The target is thioredoxin, a small protein that reduces disulfide bonds in other proteins, and the binder is a nanobody of 122 residues.

Target sequence: MPKFLKNKDEFDTALSDAKAAKKWVVIDFTASWCGPCKMIAPKFEEMEKQFTNVAFYKIDVDDNDEVAEAQGISAMPTFKFFYDGVEEKSKTMKGANEAKLRSTLEEISK

Starting nanobody: QVQLVESGGGLVQAGGSLRLSCAASGLSSNILGQGWFRQAPGKEREFVAAILGRGGTFYADSVKGRFTISRDNSKNTQYLQMNSLKPEDTAVYYCAARDANNTSRDIESYYWGQGTQVTVSS

The site on the target combines a loop bearing Ser32 and Trp33 with an acidic stretch made up largely of Asp60, Asp62, Asp63, Asp65, Glu66 and Glu69. It also takes in Phe4, Val61, Ile73, Ser74 and Met76. Residues are numbered sequentially along each chain, not by an antibody scheme.

All structures here are models, and all effects on binding are computed from them, not measured. Each mutant is built on and compared with the running best, initially the starting nanobody.

## Mutant 1

Problem: What does G53R/R105L, in CDR2 and CDR3, do to the starting design?

Solution: Predicted affinity falls, and the start remains the running best. Arg53 adds a salt bridge to target Asp65, which glycine only grazes. Leu105 still rests against target Phe4 and Asp60 but cannot keep arginine's salt bridges to Asp60 and Asp63, and binder Arg98 also loses its bridge to Asp63. The lost pairings probably outweigh the new one, though the swaps are not separated.

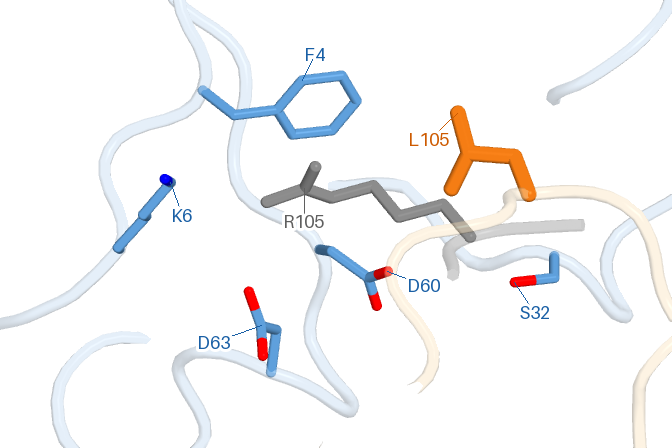
R105L beside target Phe4, Asp60 and Asp63, with the old side chain gray, the new one orange and target residues blue. Throughout, dashed lines are the polar contacts of just the one model drawn; the text counts only contacts that most of the models share.

## Mutant 2

Problem: How does the single swap R105V fare?

Solution: It ranks far lower and is dropped. Valine makes only a backbone hydrogen bond to target Ser32, giving up the packing on Phe4 and Asp60 and both salt bridges. This acidic patch seems to need arginine's reach and positive charge.

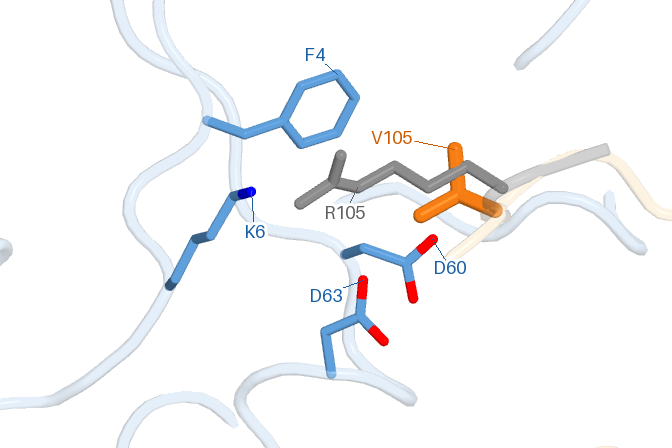
R105V with target Phe4, Lys6, Asp60 and Asp63.

## Mutant 3

Problem: What follows from L32F/Y110S, in CDR1 and CDR3?

Solution: A large predicted loss follows, so neither swap is kept. Phe32 lies against target Asp62 and Asp63, which leucine hardly reaches. Ser110, however, loses tyrosine's hydrogen bond to target Asp62. Serine's hydroxyl probably sits too close to the backbone to span the gap, but either swap could contribute.

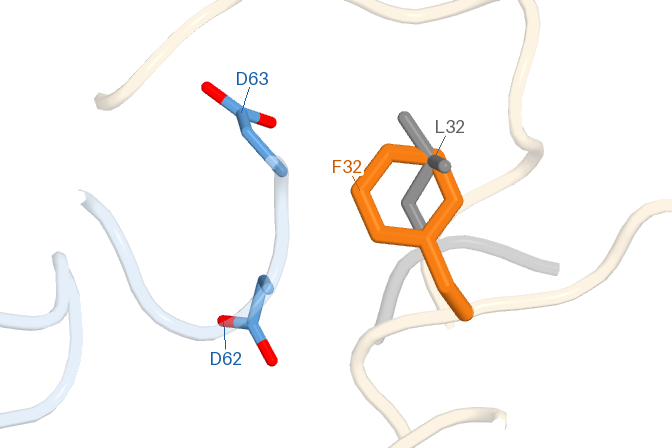
L32F with target Asp62 and Asp63.

## Mutant 4

Problem: Where does G33F/S104D, in CDR1 and CDR3, rank?

Solution: It ranks higher and becomes the running best. Binder Gly33 only brushes target Asp62, whereas Phe33 packs against both Asp62 and Trp33. Binder position 104 has no lasting contact before or after. The ring plausibly fills a gap beside the target's tryptophan, although this pair cannot assign the credit. The gain comes despite binder Ala50 losing target Trp33 and binder Arg105 losing its bridge to Asp60.

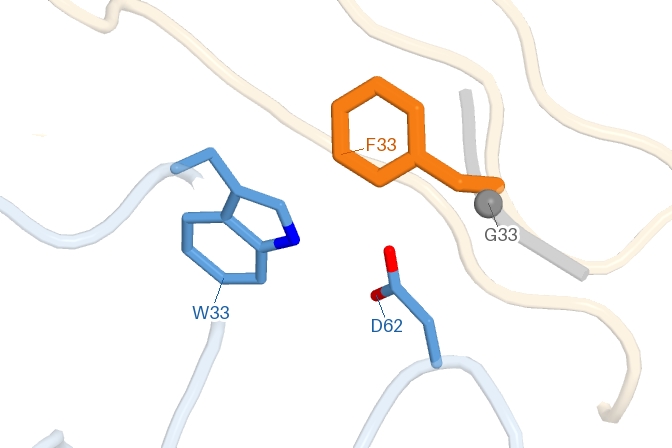
G33F with target Trp33 and Asp62.

## Mutant 5

Problem: What is the effect of adding a negative charge to CDR3 with N101D?

Solution: Predicted affinity is about unchanged, and the swap is not carried forward. Neither asparagine nor aspartate holds a contact with the target here, which probably explains why the charge matters so little.

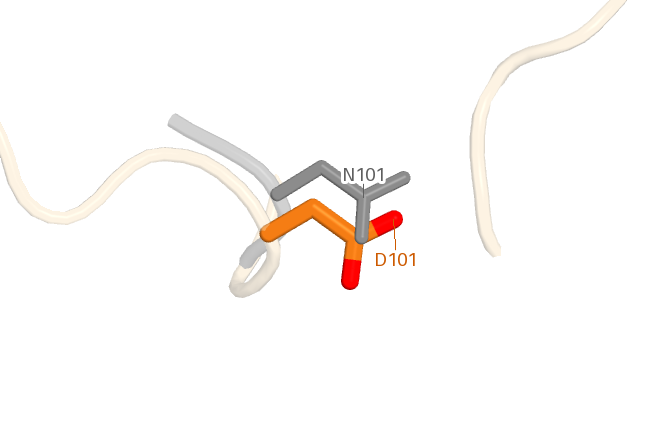
N101D, with no target residue near enough to draw.

## Mutant 6

Problem: How does L32I, exchanging one isomer for another in CDR1, compare?

Solution: Predicted affinity falls sharply, so Leu32 stays. Isoleucine packs on target Asp62, but contacts shift elsewhere. Binder Gly53 loses a backbone hydrogen bond to target Asp65, Arg98 its bridge to target Asp60, and Ile107 its contact with target Ser32, while binder Arg54 and Arg105 gain contacts. Branching near the backbone may disturb the loop, but these mixed changes do not readily explain so large a loss.

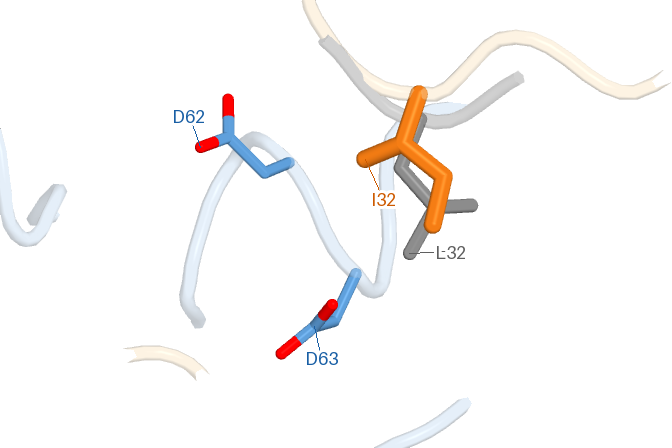
L32I with target Asp62 and Asp63.

## Mutant 7

Problem: What happens when F33H/Y110M replaces two aromatic residues?

Solution: The pair is predicted to diminish binding and is set aside. His33 keeps the packing on target Trp33 and Asp62 and adds hydrogen bonds to both. Met110 loses tyrosine's hydrogen bonds to target Ser32 and Asp62. Binder Arg98 also loses both salt bridges, though Arg105 regains one. The missing tyrosine hydroxyl is a plausible cause, but histidine's own effect is unknown.

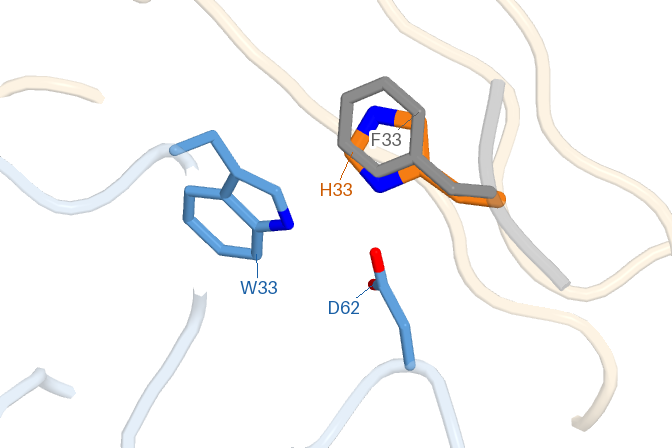
F33H with target Trp33 and Asp62.

## Mutant 8

Problem: What comes of R54G/I107G, in CDR2 and CDR3?

Solution: This mutant ranks much lower and is discarded. In the running best, Arg54 lies along target Asp65 and Glu66 and pairs with Glu69, while binder Ile107 covers target Ser32 and Trp33. The mutant cannot be placed reliably on the target, so its contacts are unknown. Two glycines remove those side chains and may also loosen both loops.

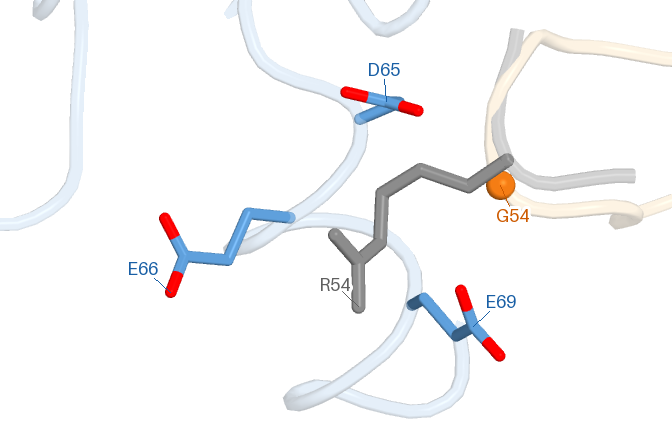
R54G with target Asp65, Glu66 and Glu69.

## Mutant 9

Problem: How does the CDR1 swap L32Y fare?

Solution: Predicted affinity rises, and Tyr32 joins the running best. Its ring packs against target Asp62 and Asp63, where leucine makes only glancing contact. Binder Arg98 now also packs on target Asp63, and Arg105 recovers its bridge to target Asp60. A broad ring with a polar tip may suit this charged surface and help settle the arginines.

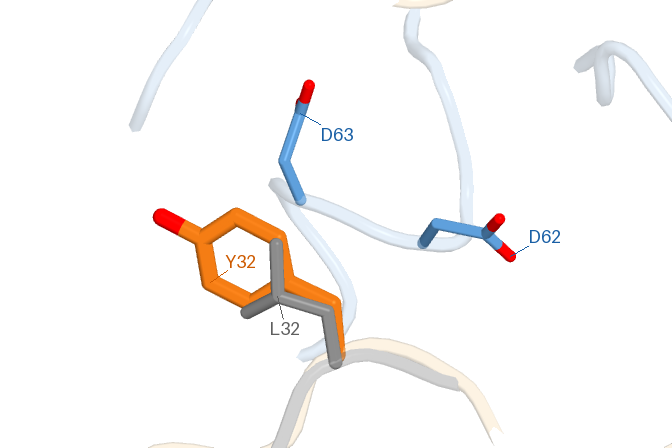
L32Y with target Asp62 and Asp63.

## Mutant 10

Problem: What does a polar amide do in CDR1, with F33N?

Solution: It brings a large predicted loss, and Phe33 is retained. Asn33 hydrogen-bonds to the side chain and backbone of target Asp62 but abandons Trp33. Binder Tyr32 loses its packing, and Arg98 its bridge to target Asp60. The new hydrogen bonds apparently cannot replace the surface that the ring covers.

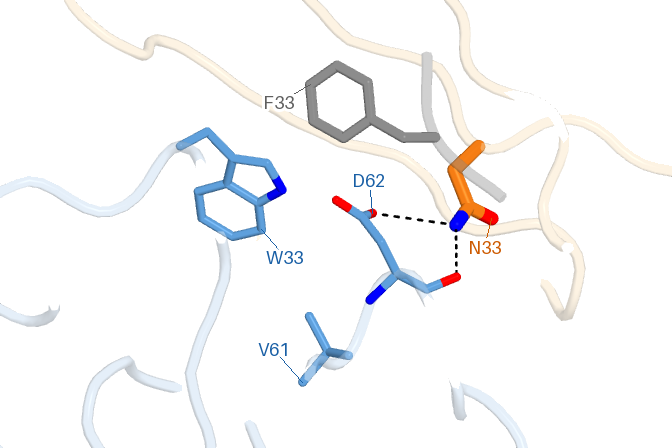
F33N with target Trp33, Val61 and Asp62.

## Mutant 11

Problem: Where does Y32R, placing a positive charge by the target's aspartates, rank?

Solution: It ranks lower, so Tyr32 stays. Arg32 packs on target Asp62 and forms a salt bridge with Asp63 and a hydrogen bond to its backbone. Yet binder Arg98 and Arg105 lose the contacts that arrive with tyrosine. Both already pair with target Asp63, so a third arginine may compete with them.

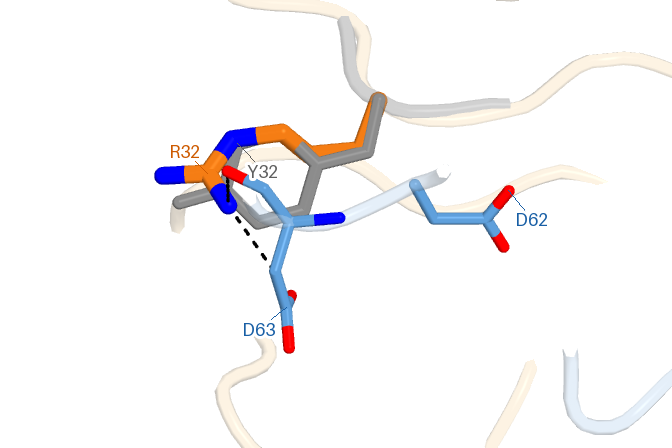
Y32R with target Asp62 and Asp63.

## Mutant 12

Problem: How does F33I, trading a ring for a branched hydrophobic side chain, compare?

Solution: Predicted affinity falls steeply, leaving the running best as it is. Ile33 holds neither target Trp33 nor Asp62, and binder Tyr32 comes away from the aspartates. Binder Gln34 picks up contacts with target Trp33 and Asp62, evidently without compensating. The position seems to need a flat ring as well as hydrophobicity.

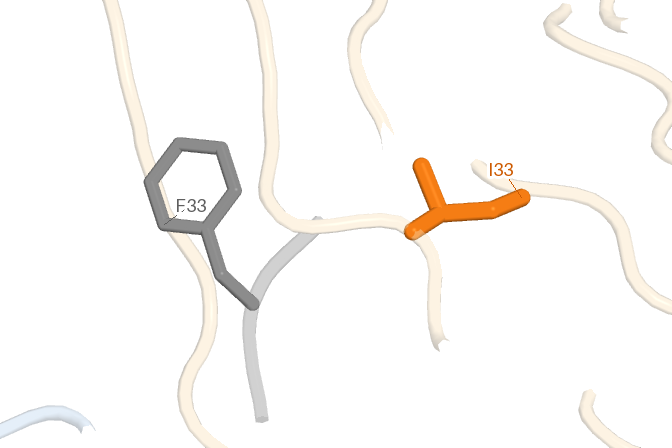
F33I, with the old binder laid onto the new pose and no target residue near enough to draw.

## Mutant 13

Problem: What follows from G56R in CDR2?

Solution: The swap is predicted to boost binding and enters the running best. Glycine has no stable contact, whereas Arg56 forms a salt bridge with target Asp65, lies against Glu69 and hydrogen-bonds to the backbone of Ile73. Binder Leu52 gains packing on target Asp65 as binder Arg54 loses its backbone bond there. Arginine probably helps by reaching the acidic helix from an unused position.

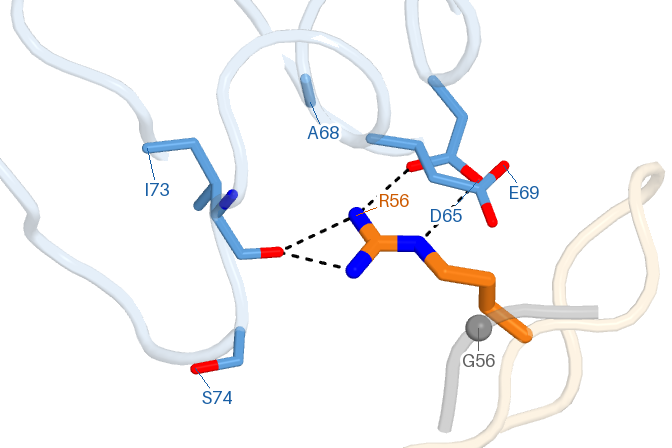
G56R with target Asp65, Glu69 and Ile73.

## Mutant 14

Problem: What is the effect of the adjacent swaps Y32F/F33I?

Solution: The result is a large predicted loss, and neither is kept. Both positions lose their hold on the target, and binder Tyr110 loses its hydrogen bond to target Asp62. Binder Gln34 again steps in. Because F33I alone behaves similarly, this mutant says little about the hydroxyl of binder Tyr32.

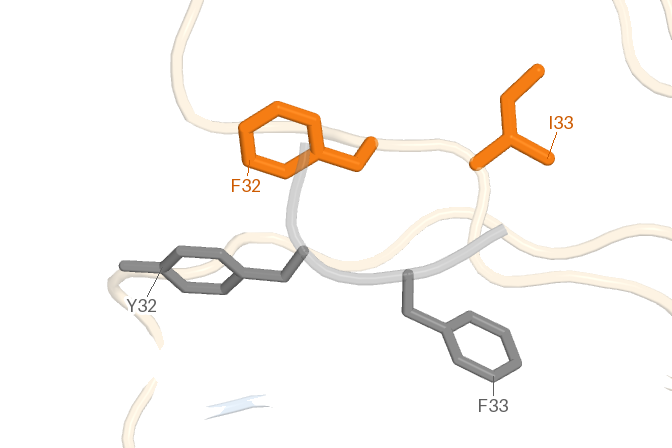
Y32F/F33I, with the old binder laid onto the new pose and no target residue near enough to draw.

## Mutant 15

Problem: What happens when L52K adds a positive charge to CDR2?

Solution: The mutant ranks far lower, and Leu52 remains. Leucine packs against target Val61 and Asp65. Lysine keeps the latter contact and bridges to target Asp62, but trades packing on Val61 for a hydrogen bond to its backbone. Binder Tyr32, Arg54 and Phe58 each lose a contact. Burying a charge beside valine may cost more than the salt bridge returns.

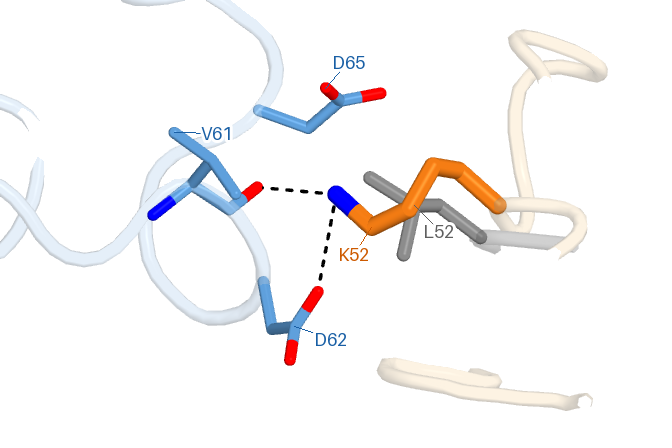
L52K with target Val61, Asp62 and Asp65.

## Mutant 16

Problem: How does R56L/Y110L, in CDR2 and CDR3, fare?

Solution: It is predicted to diminish binding greatly and is dropped. Leu56 touches only target Ala68, giving up arginine's contacts with Asp65, Glu69 and Ile73. Leu110 loses tyrosine's hydrogen bonds to target Ser32 and Asp62, and binder Tyr32 also disengages. New backbone bonds from CDR2 to target Asp65 apparently cannot replace two polar side chains, though each swap's share is unknown.

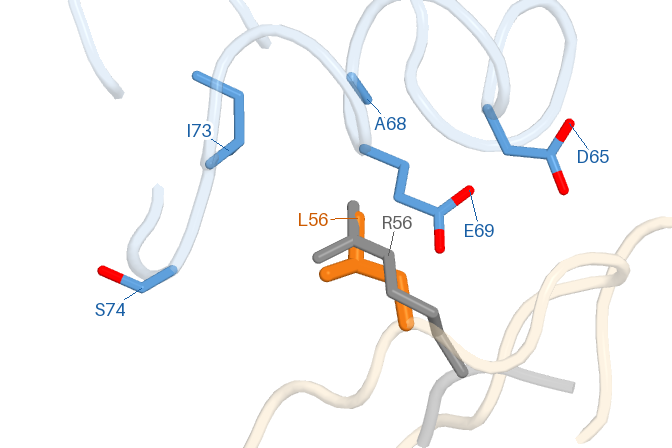
R56L with target Asp65, Ala68, Glu69 and Ile73.

## Mutant 17

Problem: What does the CDR3 swap R105A do?

Solution: Predicted affinity falls a long way, so Arg105 stays. Like valine, alanine makes only a backbone hydrogen bond to target Ser32, losing the contacts with Phe4, Asp60 and Asp63. Binder Tyr32 and Leu52 lose packing too. This again suggests a need for length and positive charge.

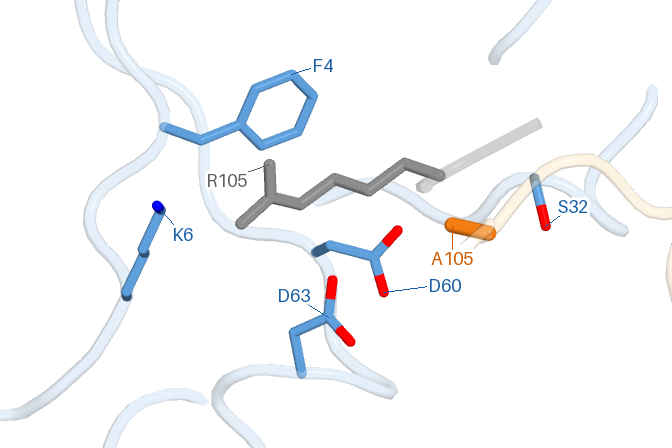
R105A with target Phe4, Ser32, Asp60 and Asp63.

## What this target wants

The overall best is mutant 13, which carries L32Y/G33F/G56R/S104D. It ranks far higher than the start, and its interface is modelled with confidence.

Final nanobody: QVQLVESGGGLVQAGGSLRLSCAASGLSSNIYFQGWFRQAPGKEREFVAAILGRGRTFYADSVKGRFTISRDNSKNTQYLQMNSLKPEDTAVYYCAARDANNTDRDIESYYWGQGTQVTVSS

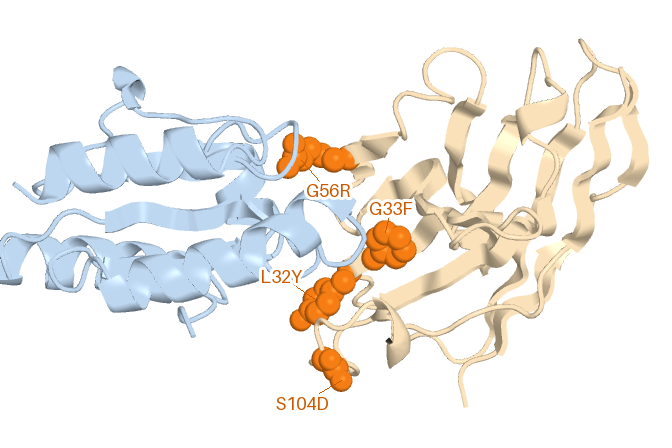
The whole final complex, with the target pale blue, the binder pale orange and side chains that differ from the start as orange spheres.

The predictions favor a hydrophobic cradle for target Trp33, built from binder Phe33, Phe58 and Ile107 together with framework Phe37 and Phe47. Nearby, they favor binder Tyr32 lying over target Asp62 and Asp63, and a nonpolar Leu52 against target Val61. Binder Tyr110 hydrogen-bonds to target Ser32 and Asp62 and appears worth keeping, although it is only ever swapped alongside another residue.

For the acidic stretch, the predictions favor well-placed arginines: binder Arg98 and Arg105 for target Asp60 and Asp63, and binder Arg54 and Arg56 for target Glu69 and Asp65.

On the binder, they disfavor short neutral residues at 105, asparagine or isoleucine at 33, and isoleucine at 32. They also argue against adding positive charge indiscriminately: Arg32 and Lys52 each form a new salt bridge, yet rank lower as packing around them is lost.